# A nanobody against a Lentzea helix-turn-helix protein

The target, a helix-turn-helix domain-containing protein from Lentzea (possibly one domain of it): MSTGGRNQLGTDLDELRLLAGLSYRELARRTGCARSTLHDALTGRRFPRLDTVLAIARACGGDITRWRLRWVAACRRSGAAHGRDDVDQTQLTGVV

The starting binder, a 113-residue nanobody: DVQLQASGGGSVQAGGSLRLSCVASQNISGFVGFGWYRQVPGSQRERVALINGGKRYIAGSVEGRFTISRDNAKNSIYLQMNNLKPEDSAVYYCRAQGPVDYWGQGTQVTVSS

Numbering is sequential along each chain rather than by an antibody scheme. All structures and binding outcomes here were computed, and none was measured.

The site spanned two stretches of the target. One helix offered acidic D12, D14 and E15 alongside hydrophobic L16, L18 and L19. The other stretch ran from D63, in a loop, to helical T65, R66, L69 and R70.

At the start, the binder's CDR2 residues L50, N52, K55 and Y57 gathered around target L19. Framework Y37 and R47 and CDR3 residues R95 and Q97 made polar contacts with target E15, while V32 in CDR1 rested against target R66. Each trial was compared with the baseline, the best design up to that point.

## Trial 1: N52T

With N52T in CDR2, predicted affinity decreased. Threonine touched target L19 as asparagine had, but binder K55 lost its contact with that leucine, and binder D101 gained a salt bridge to target R70. Threonine's branch near the backbone may have disturbed the loop, though the contacts left the cause uncertain.

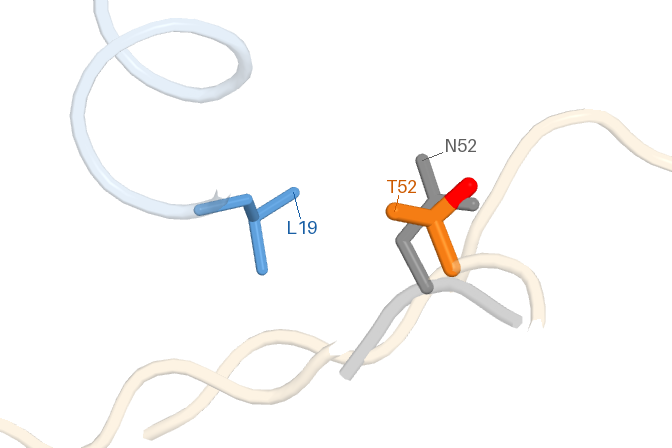
N52T beside target L19, with the old side chain gray, the new one orange and target residues blue. These views use one predicted model apiece and draw its polar contacts as dashes; the text counts only contacts that most of the models share.

## Trial 2: Y57F, R95P, G98N and D101V

Y57F in CDR2, with R95P, G98N and D101V in CDR3, was predicted to bind far worse. No reliable pose emerged. Binder R95 had formed salt bridges with target D12 and E15, which proline cannot do, and proline also constrains the backbone. That was a plausible cause, but the mutations were not separated.

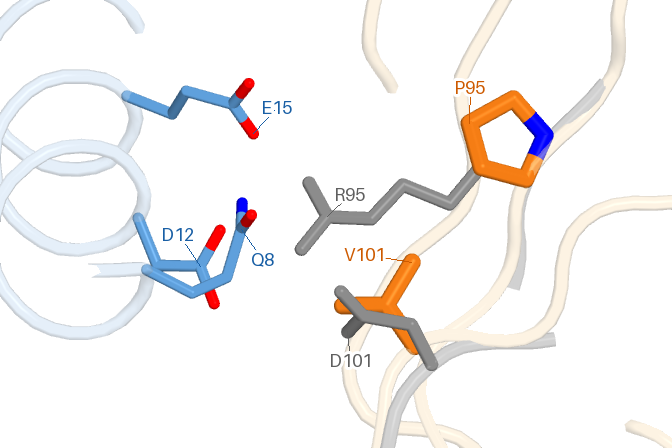
D101V and R95P, overlaid on the baseline pose near target Q8, D12 and E15.

## Trial 3: G33I

G33I in CDR1 was expected to enhance affinity. Glycine had made no consistent contact, whereas isoleucine reached target L19, probably helping to shield that greasy side chain from water. The pose shifted and binder V32 let go of target R66, apparently an affordable loss. This design became the baseline.

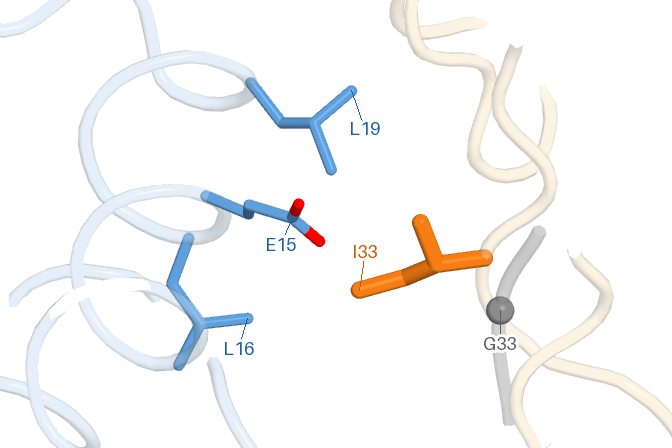
G33I with target E15, L16 and L19.

## Trial 4: L50Y, N52Y, Y57L and G98L

Predicted affinity decreased sharply with L50Y, N52Y and Y57L in CDR2 and G98L in CDR3. The binder could not be placed with confidence. Its L50 and N52 had both lain against target L19, so two bulky tyrosines may have crowded that surface, although the other mutations could also have contributed.

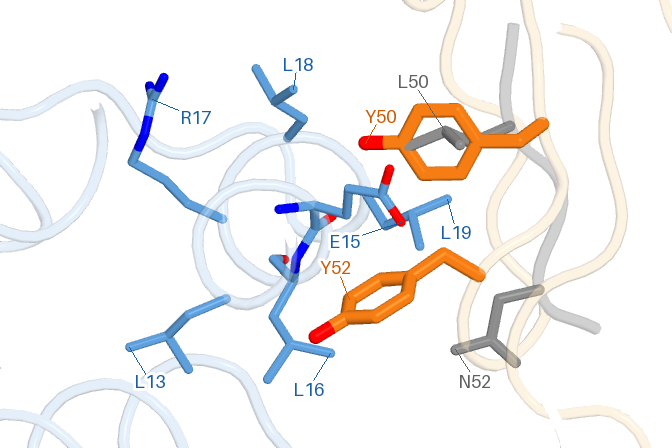
N52Y and L50Y, overlaid on the baseline pose near target E15, L18 and L19.

## Trial 5: L50Y and N52M

The CDR2 pair L50Y and N52M was predicted to bind much worse, again without a dependable pose. The shared L50Y suggested that a rigid ring fitted poorly where leucine had nestled against target E15 and L19. Position 52 had changed both times, however, so the blame remained open.

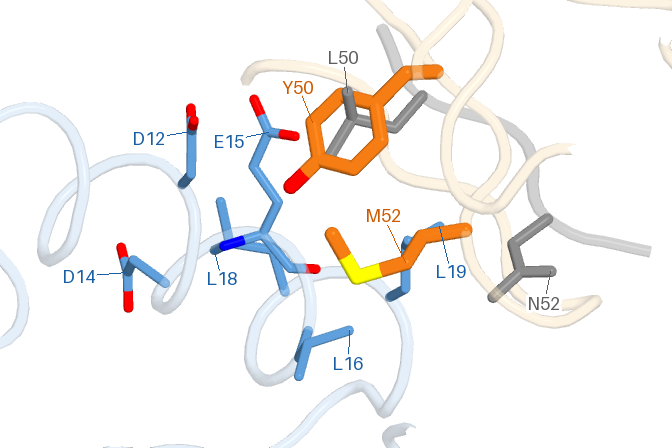
N52M and L50Y, overlaid on the baseline pose near target E15, L16, L18 and L19.

## Trial 6: K55N and P99Y

Combining K55N in CDR2 with P99Y in CDR3 increased predicted affinity. Asparagine kept lysine's contact with target L19. Proline had made no lasting contact, but tyrosine lay against target T65, R66 and L69, and binder D101 gained a salt bridge to target R70. A broad ring suits leucine and the hydrocarbon part of arginine, making Y99 the likelier contributor. Both mutations joined the baseline.

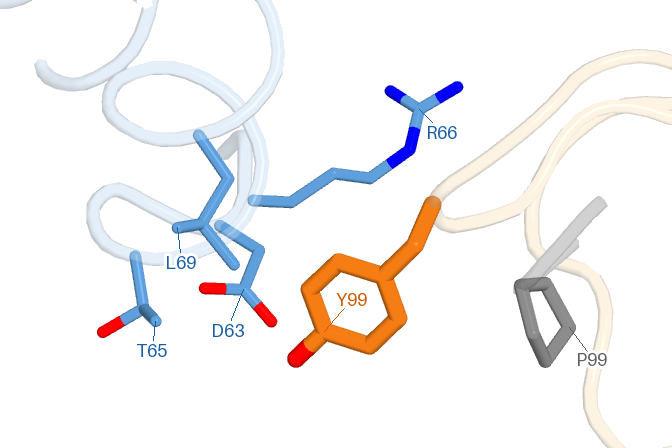
P99Y with target D63, T65, R66 and L69.

## Trial 7: G98S

On its own, G98S in CDR3 was expected to reduce affinity. The glycine backbone had hydrogen-bonded to target R66, while serine made no persistent contact. Glycine allows backbone angles that other residues disfavor, and the loop may have needed that freedom to reach R66.

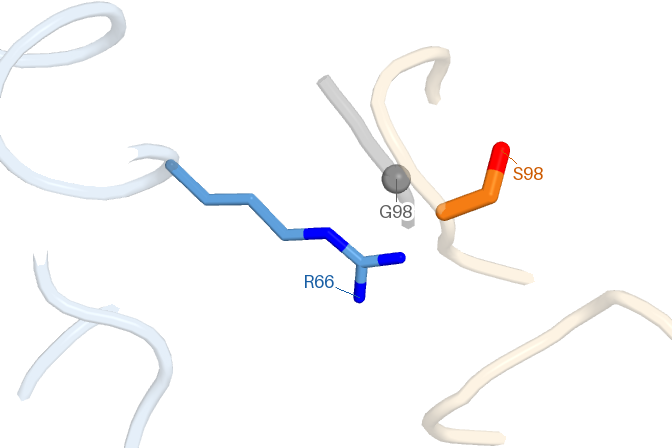
G98S beside target R66.

## Trial 8: V32R, I33L, R95D and D101K

V32R and I33L in CDR1, with R95D and D101K in CDR3, caused a large decrease in predicted affinity. No pose was convincing, but the baseline's contacts suggested repulsion. Binder D95 would face target D12, K101 would replace the partner of target R70, and R32 would sit by target R66, which valine was again touching in the baseline.

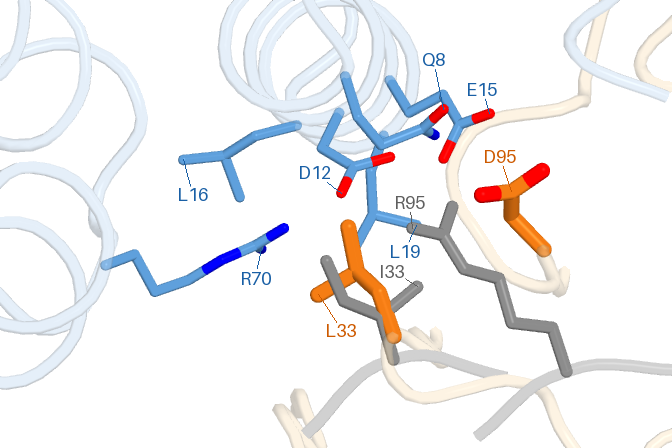
I33L and R95D with target D12, E15, L19 and R70.

## Trial 9: R95E and D101E

The CDR3 double mutant R95E and D101E was predicted to bind far worse and had no trustworthy pose. D101E only lengthened an acid, whereas R95E reversed the charge paired with target D12. The reversal was the stronger suspect, even though it removed a like-charge approach to target R70.

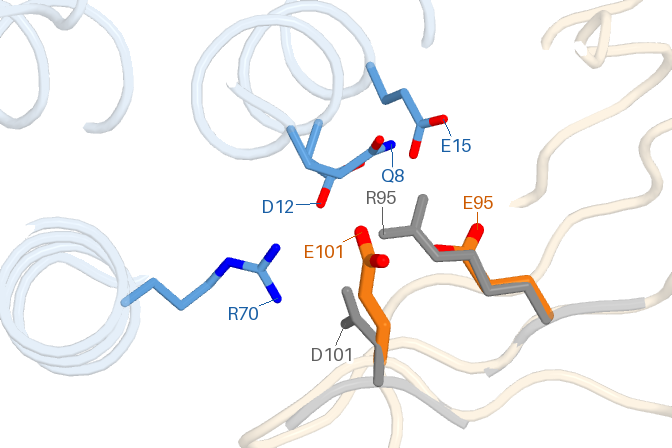
D101E and R95E, overlaid on the baseline pose near target D12, E15 and R70.

## Trial 10: N52D, Y57F, Q97K and G98Q

N52D and Y57F in CDR2, with Q97K and G98Q in CDR3, were expected to reduce affinity greatly. The CDR2 residues kept their leucine contacts, and binder K97 replaced a hydrogen bond to target E15 with salt bridges to D12 and E15. Yet the backbone bond at binder position 98 moved from target R66 to R70, Y99 lost target R66, and R47 lost its bond to the target T11 backbone. New salt bridges apparently could not offset the other changes.

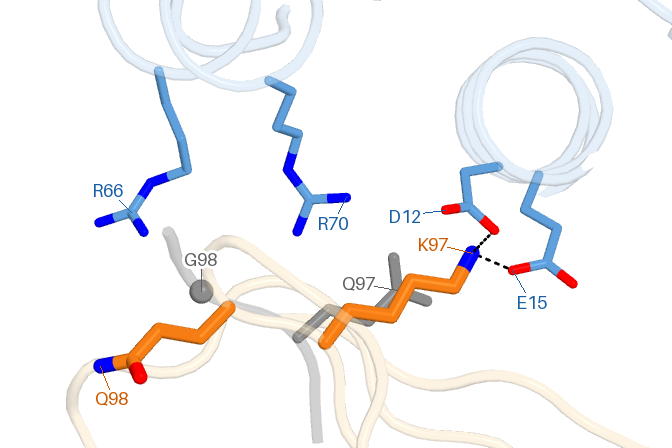
Q97K and G98Q with target D12, E15, R66 and R70.

## Trial 11: S29E

S29E in CDR1 left predicted affinity essentially unchanged. Neither serine nor glutamate engaged the target consistently, so the added charge probably faced solvent. The baseline kept S29.

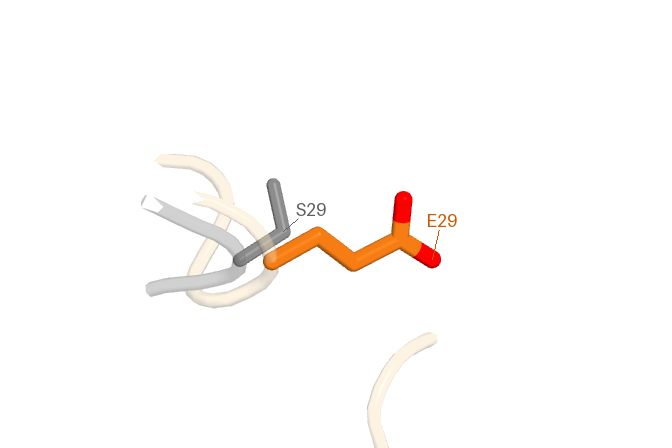
S29E, with no target residue near enough to be drawn.

## Trial 12: L50R, Y57K, R95A and Y99T

With L50R and Y57K in CDR2 and R95A and Y99T in CDR3, predicted affinity decreased steeply. The binder adopted another pose, in which its R50 and K57 left the target's leucines for salt bridges, both to D12 and R50 also to E15. Binder A95 merely grazed target L18, and T99 was displaced from target T65, R66 and L69. Charge pairing seemed a poor substitute for the lost hydrophobic contacts.

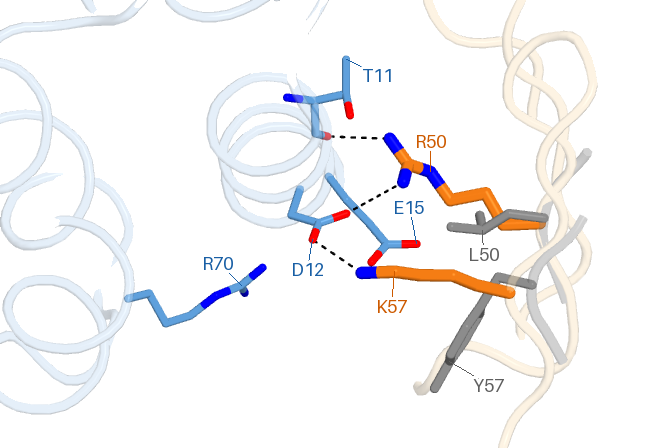
L50R and Y57K near target D12, E15 and R70, with the old binder overlaid on the new pose.

## Trial 13: V32F and N52V

V32F in CDR1 plus N52V in CDR2 was predicted to bind much worse. Without a reliable pose, the reason stayed speculative. Phenylalanine may have been too large beside target R66, or valine, branched like the earlier threonine, may have sat badly beside target L19.

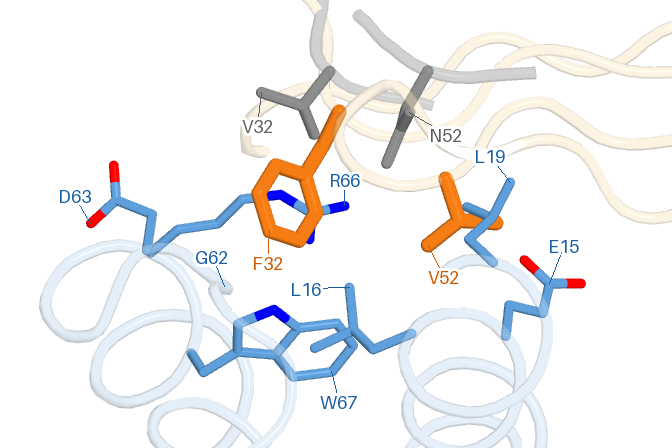
V32F and N52V, overlaid on the baseline pose near target L19, D63 and R66.

## Trial 14: N55R, Q97S, G98Y and Y99L

A large reduction in affinity was expected from N55R in CDR2 with Q97S, G98Y and Y99L in CDR3. Binder R55 kept target L19 and added A20 and a hydrogen bond to the C60 backbone. However, the shorter S97 lost target E15, Y98 switched its backbone bond from target R66 to R70, and L99 retained target R66 without T65 or L69. The CDR3 losses probably outweighed the gains.

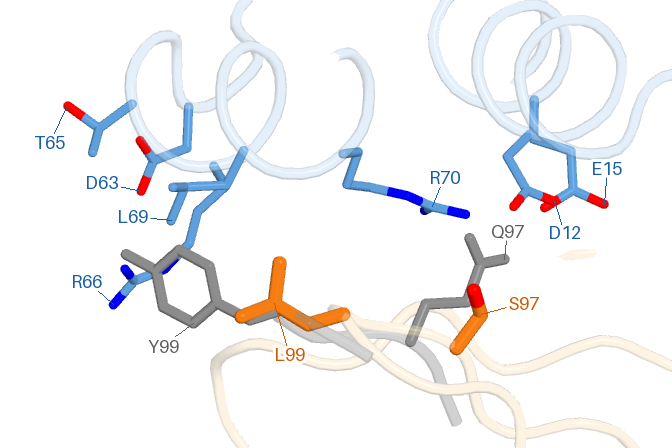
Y99L and Q97S with target E15, T65, R66 and L69.

## Trial 15: R95I and G98K

The design carrying R95I and G98K in CDR3 was predicted to bind far worse. In a different pose, binder I95 touched target R66 and the salt bridge to target D12 was gone. The K98 backbone bonded to target R70 instead of R66, as Q98 and Y98 had. Either mutation could have been responsible.

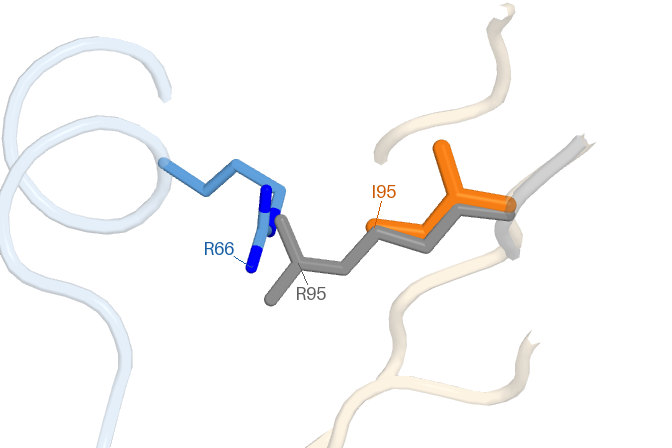
R95I near target R66, with the old binder overlaid on the new pose.

## Trial 16: L50A and Y99S

Predicted affinity decreased markedly for L50A in CDR2 with Y99S in CDR3. No pose could be assigned confidently. Both side chains shrank, presumably leaving less surface against target E15 and L19 on one side and T65, R66 and L69 on the other.

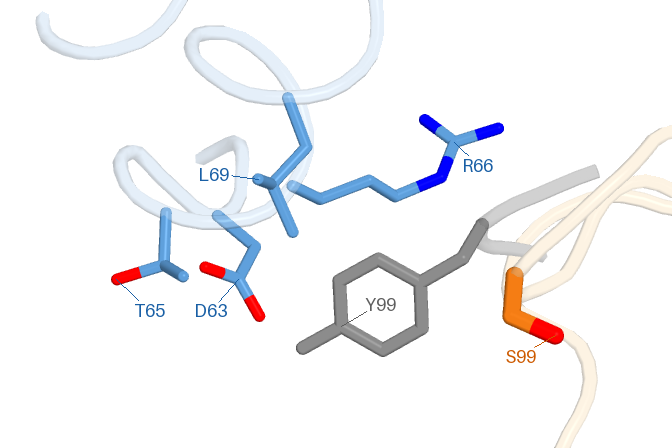
Y99S, overlaid on the baseline pose near target D63, T65, R66 and L69.

## Trial 17: L50A and R56T

L50A and R56T, both in CDR2, were expected to reduce affinity greatly. Alanine still touched target E15 and L19, position 56 only brushed L19 before and after, and binder R47 lost contact with target L18. These modest changes did not fully explain so large a drop. Alanine may have filled the space poorly, but R56T could not be excluded.

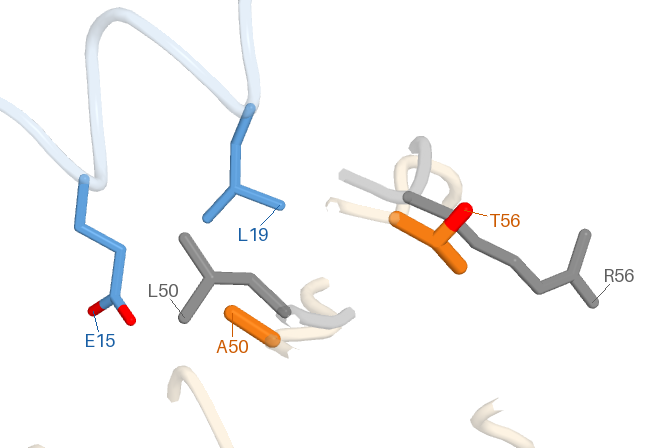
L50A and R56T with target E15 and L19.

## Trial 18: V32L, G54K, Y57W and V100G

With V32L in CDR1, G54K and Y57W in CDR2 and V100G in CDR3, the nanobody was predicted to bind better. Tryptophan's larger ring covered target L18 and L19, where tyrosine had reached only L18. Binder L50 also gained target L18, N55 hydrogen-bonded to the target L19 backbone, and Y99 reached target D63.

Meanwhile, binder L32 only skimmed target R66 and D63, D101 lost its salt bridge to target R70, and positions 54 and 100 stayed out of steady contact. W57 offered the most direct explanation but was not tested alone. All four mutations entered the baseline.

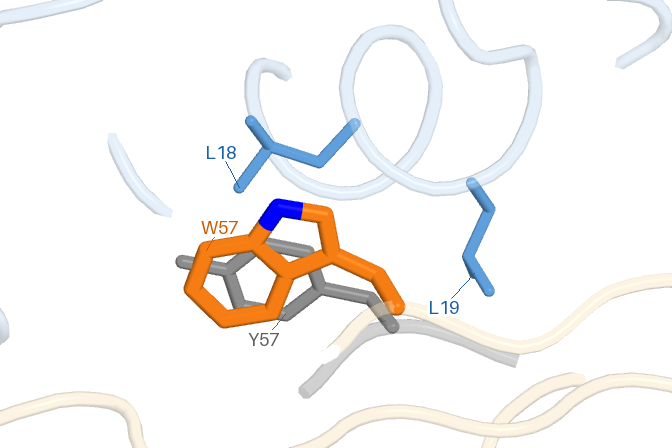
Y57W with target L18 and L19.

## Trial 19: L32P, I33F, I51R and D101L

L32P and I33F in CDR1, I51R in CDR2 and D101L in CDR3 greatly decreased predicted affinity. Binder F33 touched target E15, L16 and W67 as well as L19, and L101 met target Q8, removing an acid from beside target D12. But the pose shifted: binder R95 lost its salt bridge to target E15, and Q97 and G98 lost their hydrogen bonds to target R66. The extra packing may have come at the expense of those polar anchors.

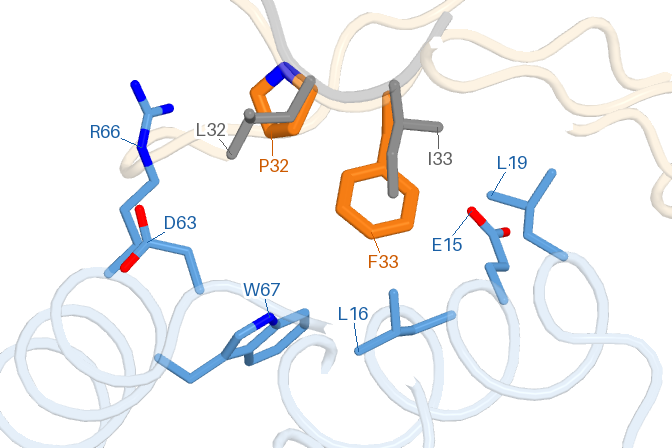
I33F and L32P with target L16, L19, R66 and W67.

## The final design

The best design came from trial 18 and carried V32L, G33I, G54K, K55N, Y57W, P99Y and V100G. It was predicted to bind far better than the starting nanobody, with a confidently modelled interface.

Its sequence: DVQLQASGGGSVQAGGSLRLSCVASQNISGFLIFGWYRQVPGSQRERVALINGKNRWIAGSVEGRFTISRDNAKNSIYLQMNNLKPEDSAVYYCRAQGYGDYWGQGTQVTVSS

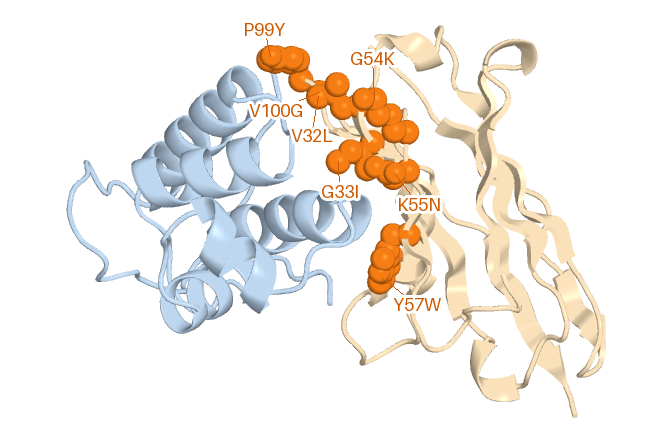
The final complex, with the target pale blue, the binder pale orange and side chains that differ from the start as orange spheres.

## What this target wants from a binder

The predictions favored hydrophobic cover for target L18 and L19, supplied by binder I33, L50 and W57, with the small polar N52 and N55 alongside. The gain from isoleucine at 33 was shown by a single mutation, as was the preference for asparagine over threonine at 52.

At the target's acidic patch, they favored a positive R95 paired with D12 and E15, while binder Y37, R47 and Q97 supplied further polar contacts to E15. On the second stretch, they favored glycine at 98, whose backbone bonded to target R66, and a broad aromatic at 99 against target D63, T65, R66 and L69.

The predictions argued against replacing G98, removing the positive charge at 95, shrinking Y99, or making L50 smaller, aromatic or charged, although only the first was tested in isolation. New salt bridges or extra packing did not raise predicted affinity in designs that gave up these established contacts.